The target was a bacterial four helix bundle protein.

Target sequence: MYKTFNQMPIWKQAMNISMKVFKLSDKLPRKEDYGLTSQVRRSANSIGANIAEGFGRKHLKDKKNFYIFARGSVNETIHHLIYGVNIGYFNEDTVDKLIQEIKCLIYEINKVVKTLENWKPKI

Starting minibinder sequence: GKKTVKTLIDMVIWQVKELGNKEATKIVKKALDENKEKLAKNGDEDILIQIVGFVNMQVTKAKRTGKDYAEIVKKLVKKIIKILKELN

Predicted complex (target, then binder):
Amino acid sequence: MYKTFNQMPIWKQAMNISMKVFKLSDKLPRKEDYGLTSQVRRSANSIGANIAEGFGRKHLKDKKNFYIFARGSVNETIHHLIYGVNIGYFNEDTVDKLIQEIKCLIYEINKVVKTLENWKPKI
Amino acid sequence: GKKTVKTLIDMVIWQVKELGNKEATKIVKKALDENKEKLAKNGDEDILIQIVGFVNMQVTKAKRTGKDYAEIVKKLVKKIIKILKELN
């Protein structure tokens, strides 16, 4: 049993993704400071933040909702990464590798959500 | 495995800056810069990862709920300074 959210494997995966997104977006021109740079960093950071929030919730419905929010932030991050490739900011091979890591995280988040959905005692 | 202390420091500064308080950003940046050699030498990447995670959670929650950023900024600055003062 984990004592803090930062011991959770899925949180560590999210943090690693956030670090890679930060480095990738650091190369963007200053005109994107409040555009793509802010948007992709915020969505990536939200993945780990929502996992941490769900960890801290006692009620299973609340936990599940925050893990669903984390999944939504994953999809938003993928969108921004693909957008950055399509407009010529990001290297396609770099983004493809990062998206594979993000898909692994989606798979792990989905397992947690399914566990919470199936936890109810049978009556 | 933890990556670079510089990246983690820059992530904290960027997240605090996103709350729109220039004075708080300067205070946090100064405190991190003054301790960056200690953080790098002592292998305190885990401490920085915890700071990034804490700041990340508070900023994201504030943006979702529309909470007063001024209170959150004050809490973040106090906690970051306290953690940095406890470094050897």

All structures were generated by a model, and the effects on binding were predicted from them rather than measured.

## Mutant 1: N56L

N56L, in binder helix 3, gave a predicted loss against the starting design, which remained the baseline. Asn56 had rested against target Asn45 and hydrogen-bonded to its backbone. Leucine preserved the packing but has no polar side-chain group, so the missing bond probably contributed.

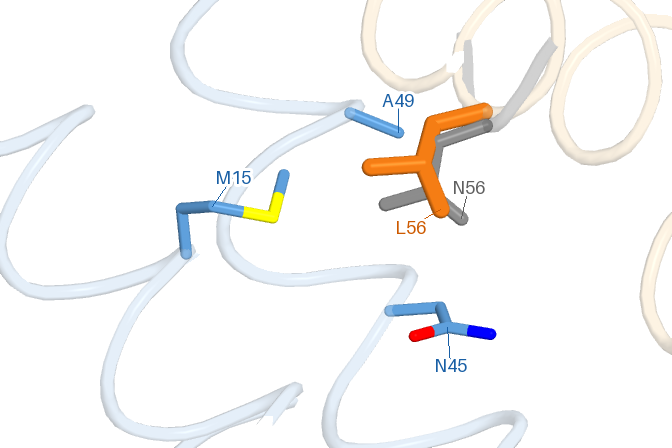
N56L near target Met15, Asn45 and Ala49, with the old side chain in gray, the new one in orange and target residues in blue. Only one of the repeated predictions is pictured each time, with dashes for its possible hydrogen bonds; the discussion ignores those that don't recur across predictions.

## Mutant 2: T4Y

T4Y, in helix 1, left predicted binding essentially unchanged and was not kept. Thr4 had made no consistent contact, whereas tyrosine reached target Met19. Binder Met57 meanwhile lost its contact with target Phe5, which may have offset the addition.

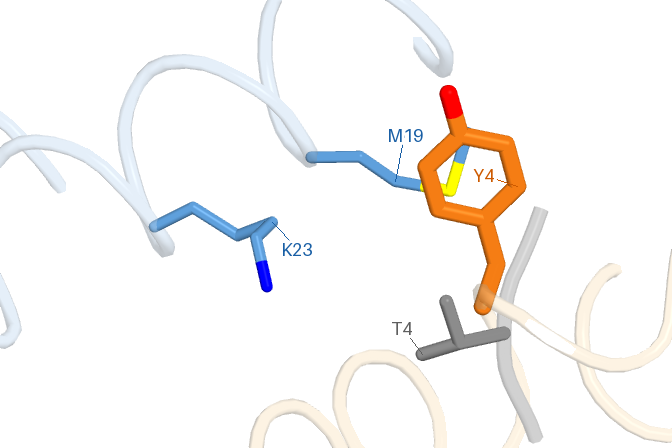
T4Y beside target Met19 and Lys23.

## Mutant 3: M57N

The helix 3 mutation M57N was neutral in the prediction, and the baseline stood. Methionine had lain against target Phe5 and Ala52, while the shorter, polar asparagine only grazed target Ala49 and Glu53. The hydrophobic packing of Met57 therefore appeared dispensable.

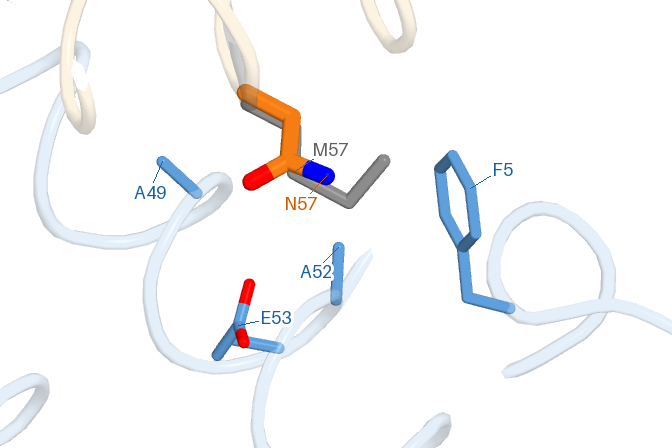
M57N with target Phe5, Ala49, Ala52 and Glu53.

## Mutant 4: M11Y

With M11Y in helix 1, the design was much less likely to bind, by the model. Tyrosine retained methionine's contacts with target Ser18, Met19 and Phe22, added Met15, and hydrogen-bonded to Asn45. However, binder Asn56 lost both its bond and its packing with target Asn45, and binder Thr60 left target Ala49. The bulky ring may have made its new contacts at the expense of helix 3.

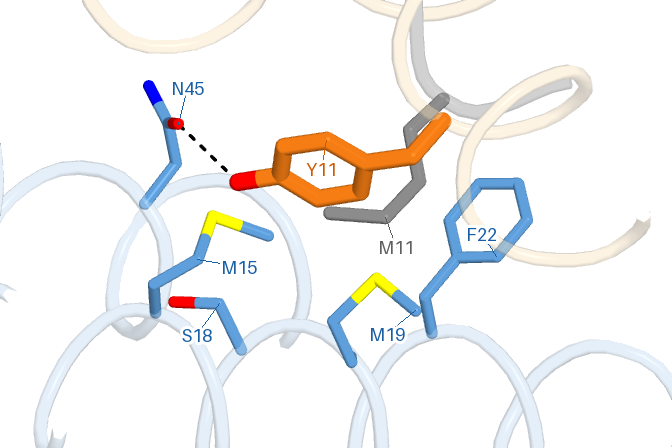
M11Y among target Met15, Ser18, Met19, Phe22 and Asn45.

## Mutant 5: D10F and G53L

Combining D10F in helix 1 with G53L in helix 3 produced a large predicted loss. In the baseline, Asp10 lay against target Phe22, and Gly53 skimmed target Phe5, Trp11 and Met15. The mutant could not be placed reliably, leaving its contacts unknown. Leucine may not fit where glycine allowed a close approach, but neither mutation was tested alone.

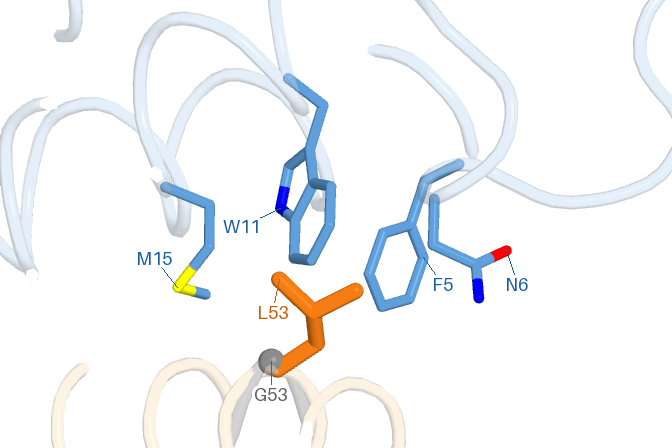
G53L, with the mutant laid onto the baseline pose, near target Phe5, Asn6, Trp11 and Met15.

## Mutant 6: T7Y and W14L

T7Y and W14L, both in helix 1, made binding far less likely, by the model. Thr7 had contacted target Lys23, and Trp14 had covered target Phe22 and Arg41. No dependable arrangement emerged for the mutant. Crowding by tyrosine and removal of the broad tryptophan ring were both plausible causes.

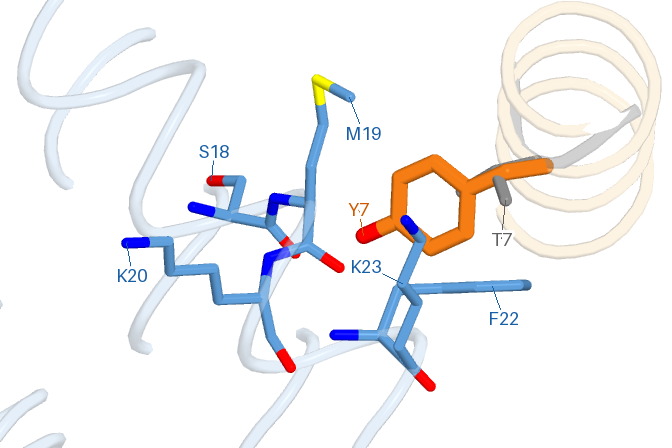
T7Y, superimposed on the baseline pose, with target Ser18, Met19, Lys20, Phe22 and Lys23.

## Mutant 7: E18K

A large predicted loss followed the charge reversal E18K in helix 1. Glu18 had formed a salt bridge with target Arg42, and lysine instead hydrogen-bonded to target Ser38. That bond apparently could not compensate for replacing a complementary charge with a like one near the arginine.

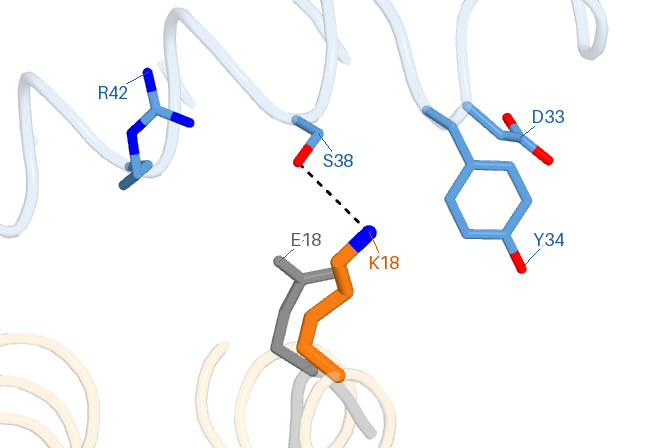
E18K near target Asp33, Tyr34, Ser38 and Arg42.

## Mutant 8: K2M and N56H

The mutant carrying K2M in helix 1 and N56H in helix 3 was much less likely to bind, by the model. Position 2 had no persistent target contact before or after. His56 stayed against target Asn45 but, like leucine, lacked the backbone hydrogen bond. This made N56H the likelier cause, although it was not isolated.

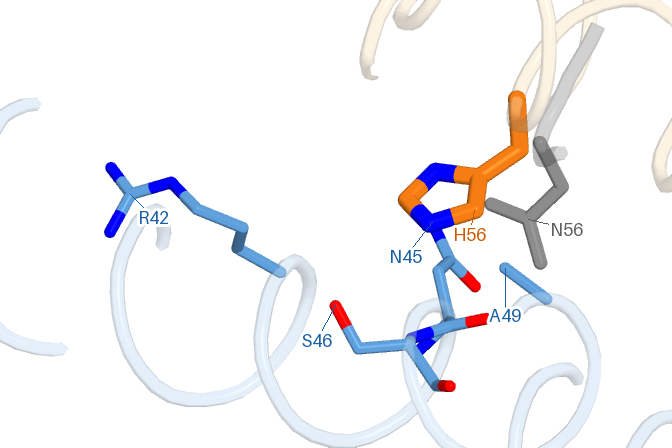
N56H with target Arg42, Asn45, Ser46 and Ala49.

## Mutant 9: W14L and I49E

Pairing W14L in helix 1 with I49E in helix 3 resulted in a predicted loss. Leu14 held on to target Phe22 but no longer reached Arg41. Glu49 kept isoleucine's contact with target Trp11, hydrogen-bonded to target Asn6 and formed a salt bridge with target Lys12. Binder Thr7, Leu8 and Asp46 also gained contacts. Losing the tryptophan may have outweighed these additions, or placing a charge beside Trp11 may have carried its own cost.

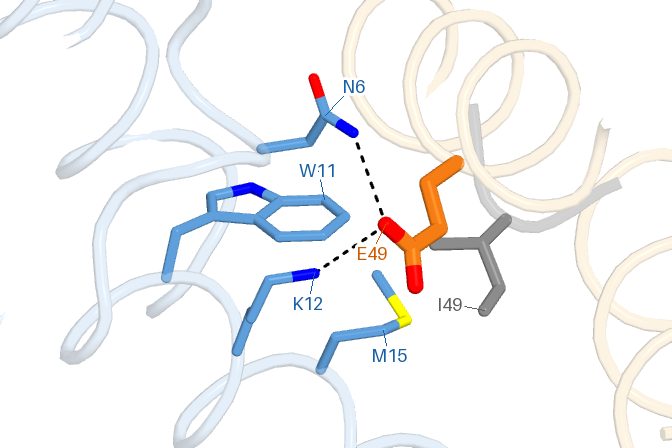
I49E beside target Asn6, Trp11, Lys12 and Met15.

## Mutant 10: D10R

D10R, in helix 1, gave a predicted gain and became the baseline. Arginine maintained the contact that aspartate had made with target Phe22 and added a salt bridge to target Asp26. Its long side chain probably suited this site because it could lie along the aromatic ring while presenting a positive charge to the acid.

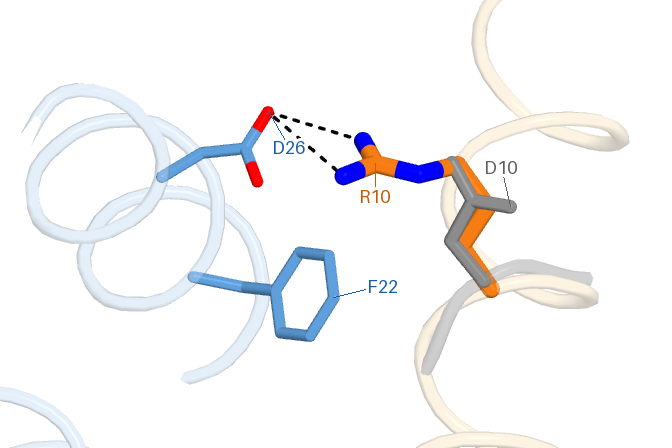
D10R with target Phe22 and Asp26.

## Mutant 11: N56R

On the baseline now carrying Arg10, the helix 3 mutation N56R caused a large predicted loss. Asn56 had still sat against target Asn45, although its hydrogen bond was not evident in this baseline. The mutant's position on the target was too uncertain to assign contacts. A long, charged side chain may have been hard to accommodate here.

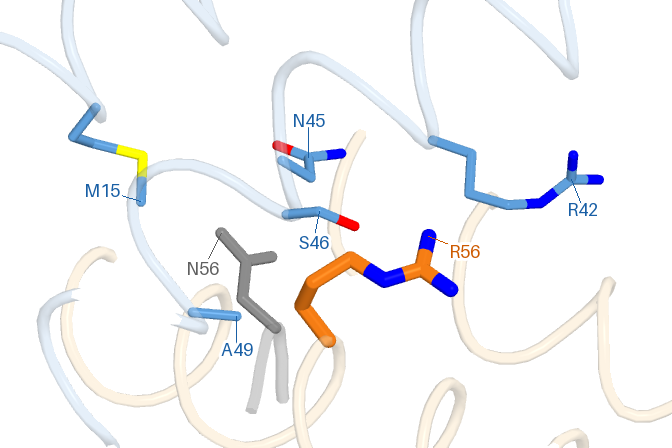
N56R near target Met15, Arg42, Asn45, Ser46 and Ala49.

## Mutant 12: M11A and M57Q

Together, M11A in helix 1 and M57Q in helix 3 left the design far less likely to bind, by the model. Met11 had nestled among target Ser18, Met19 and Phe22, and Met57 against target Phe5 and Ala52. The mutant yielded no trustworthy complex. Since position 57 had earlier tolerated an amide, truncation of Met11 was the more plausible cause, though unproven.

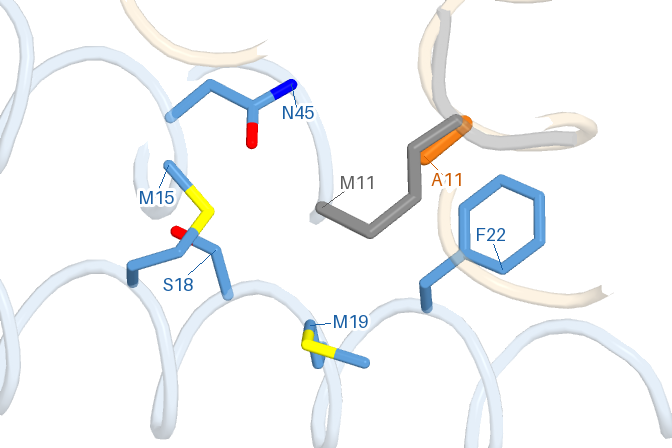
M11A among target Met15, Ser18, Met19, Phe22 and Asn45.

## Mutant 13: F54P

F54P, in helix 3, made no appreciable difference to predicted binding and was not carried forward. Phe54 had only brushed target Phe5, and proline made no lasting contact. Binder Leu48 took over target Trp11 and Met15 from binder Ile49 and Val52, while binder Glu45 gained a salt bridge to target Lys12. Proline usually disturbs helices, but here the rearranged contacts seemed to balance out.

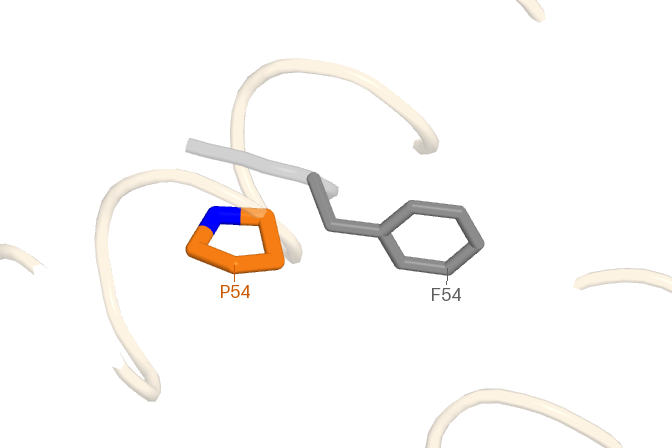
F54P, with no target residue close enough to be drawn.

## Mutant 14: I49V and N56W

The helix 3 pair I49V and N56W brought a large predicted loss. Val49 kept the contact with target Trp11 and added Met15. Trp56 remained against target Asn45, reached Arg42 and hydrogen-bonded to Ser46. Binder Met57 gained target Ala49, but binder Thr60 lost both Ser46 and Ala49. The large ring may have displaced Thr60, although a contribution from I49V could not be excluded.

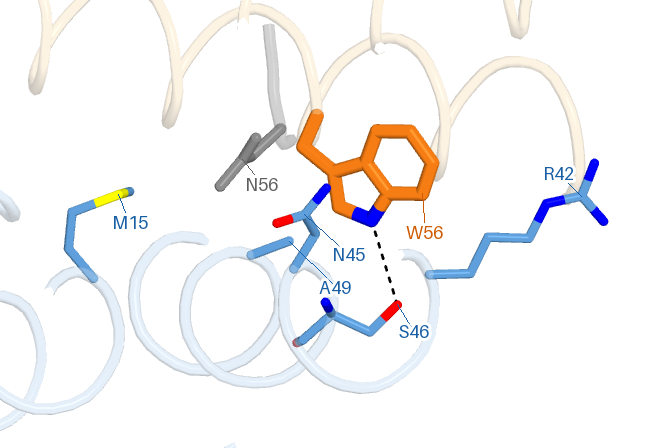
N56W with target Met15, Arg42, Asn45, Ser46 and Ala49.

## Mutant 15: L8Q and Q50M

With L8Q in helix 1 and Q50M in helix 3, binding became much less likely, by the model. Position 8 still lay against target Met19, and position 50 still had only marginal contact with target Asn6, so the contacts did not explain the result. Polar glutamine might be a poorer partner than leucine for methionine.

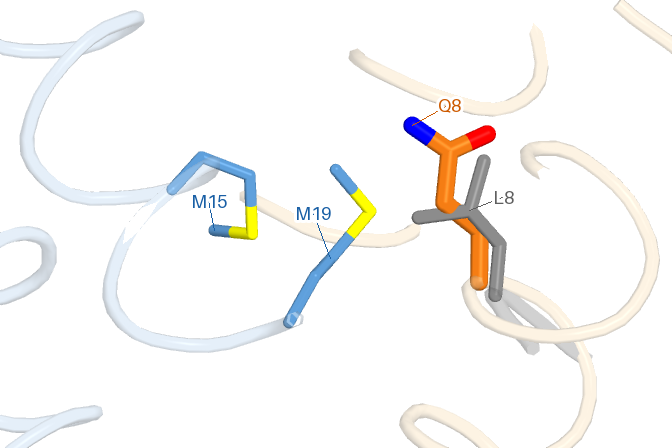
L8Q beside target Met15 and Met19.

## Mutant 16: M11I

M11I, in helix 1, led to a large predicted loss. Isoleucine preserved the contacts with target Met19 and Phe22 but not Ser18. Taken with the tyrosine and alanine mutants, this suggested that the site needed the reach and flexibility of unbranched methionine as well as its hydrophobicity.

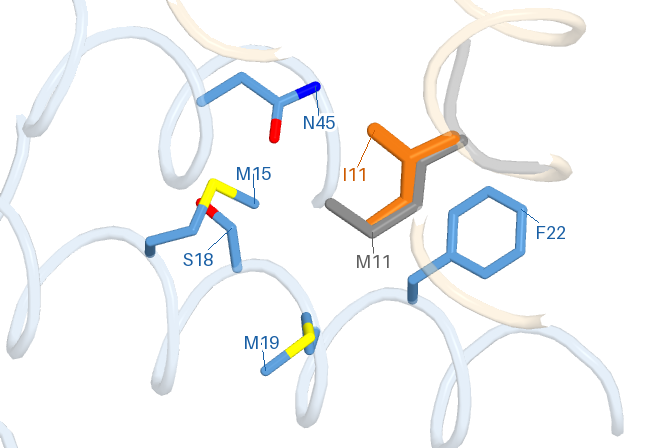
M11I among target Met15, Ser18, Met19, Phe22 and Asn45.

## Mutant 17: I49L and M57N

I49L and M57N, both in helix 3, produced a predicted gain and were retained. Ile49 had rested on target Trp11, whereas leucine only lightly touched Trp11 and Asn6. Asn57 exchanged methionine's packing against target Phe5 and Ala52 for glancing contacts with those residues, Gly48 and Ala49. These lighter contacts did not account for the gain. M57N alone had been neutral on the earlier baseline, hinting at a role for I49L or the combination.

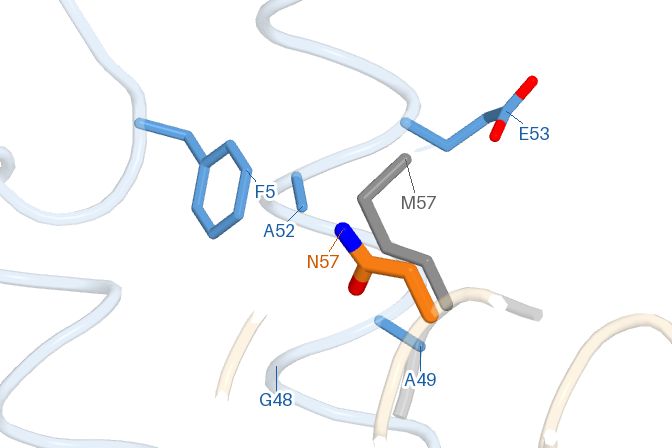
M57N with target Phe5, Gly48, Ala49, Ala52 and Glu53.

## Final design and target preferences

Mutant 17, carrying D10R, I49L and M57N, was the best design overall. By the model, it was more likely to bind than the starting design, and its interface was predicted with confidence.

Final sequence: GKKTVKTLIRMVIWQVKELGNKEATKIVKKALDENKEKLAKNGDEDILLQIVGFVNNQVTKAKRTGKDYAEIVKKLVKKIIKILKELN

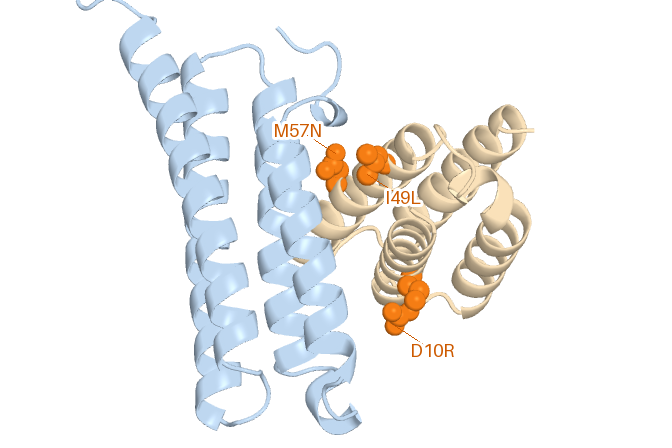
The final complex, with the target in pale blue, the binder in pale orange and side chains that differ from the start as orange spheres.

On binder helix 1, the predictions favored a hydrophobic face against target Met19 and Phe22. Flexible Met11 had the clearest support, while the evidence for Leu8 and Trp14 came only from paired mutations. Complementary charges were preferred around this patch: Arg10 for target Asp26, and glutamate over lysine at position 18 near target Arg42, although that salt bridge was not among the final contacts.

On helix 3, the predictions favored small, polar Asn56, which hydrogen-bonded to the backbone of target Asn45 in the final complex. Binder Thr60 lay against target Ala49, and binder Arg64 hydrogen-bonded to target Asn50, but neither was varied. Binder positions 4, 54 and 57 tolerated change, and Leu49 was preferred together with Asn57.

The predictions argued against aromatic, branched or very short side chains at binder position 11, a positive charge at 18, and hydrophobic or larger residues at 56. Less certainly, they also disfavored a polar residue at 8, a smaller one at 14 and added bulk at Gly53.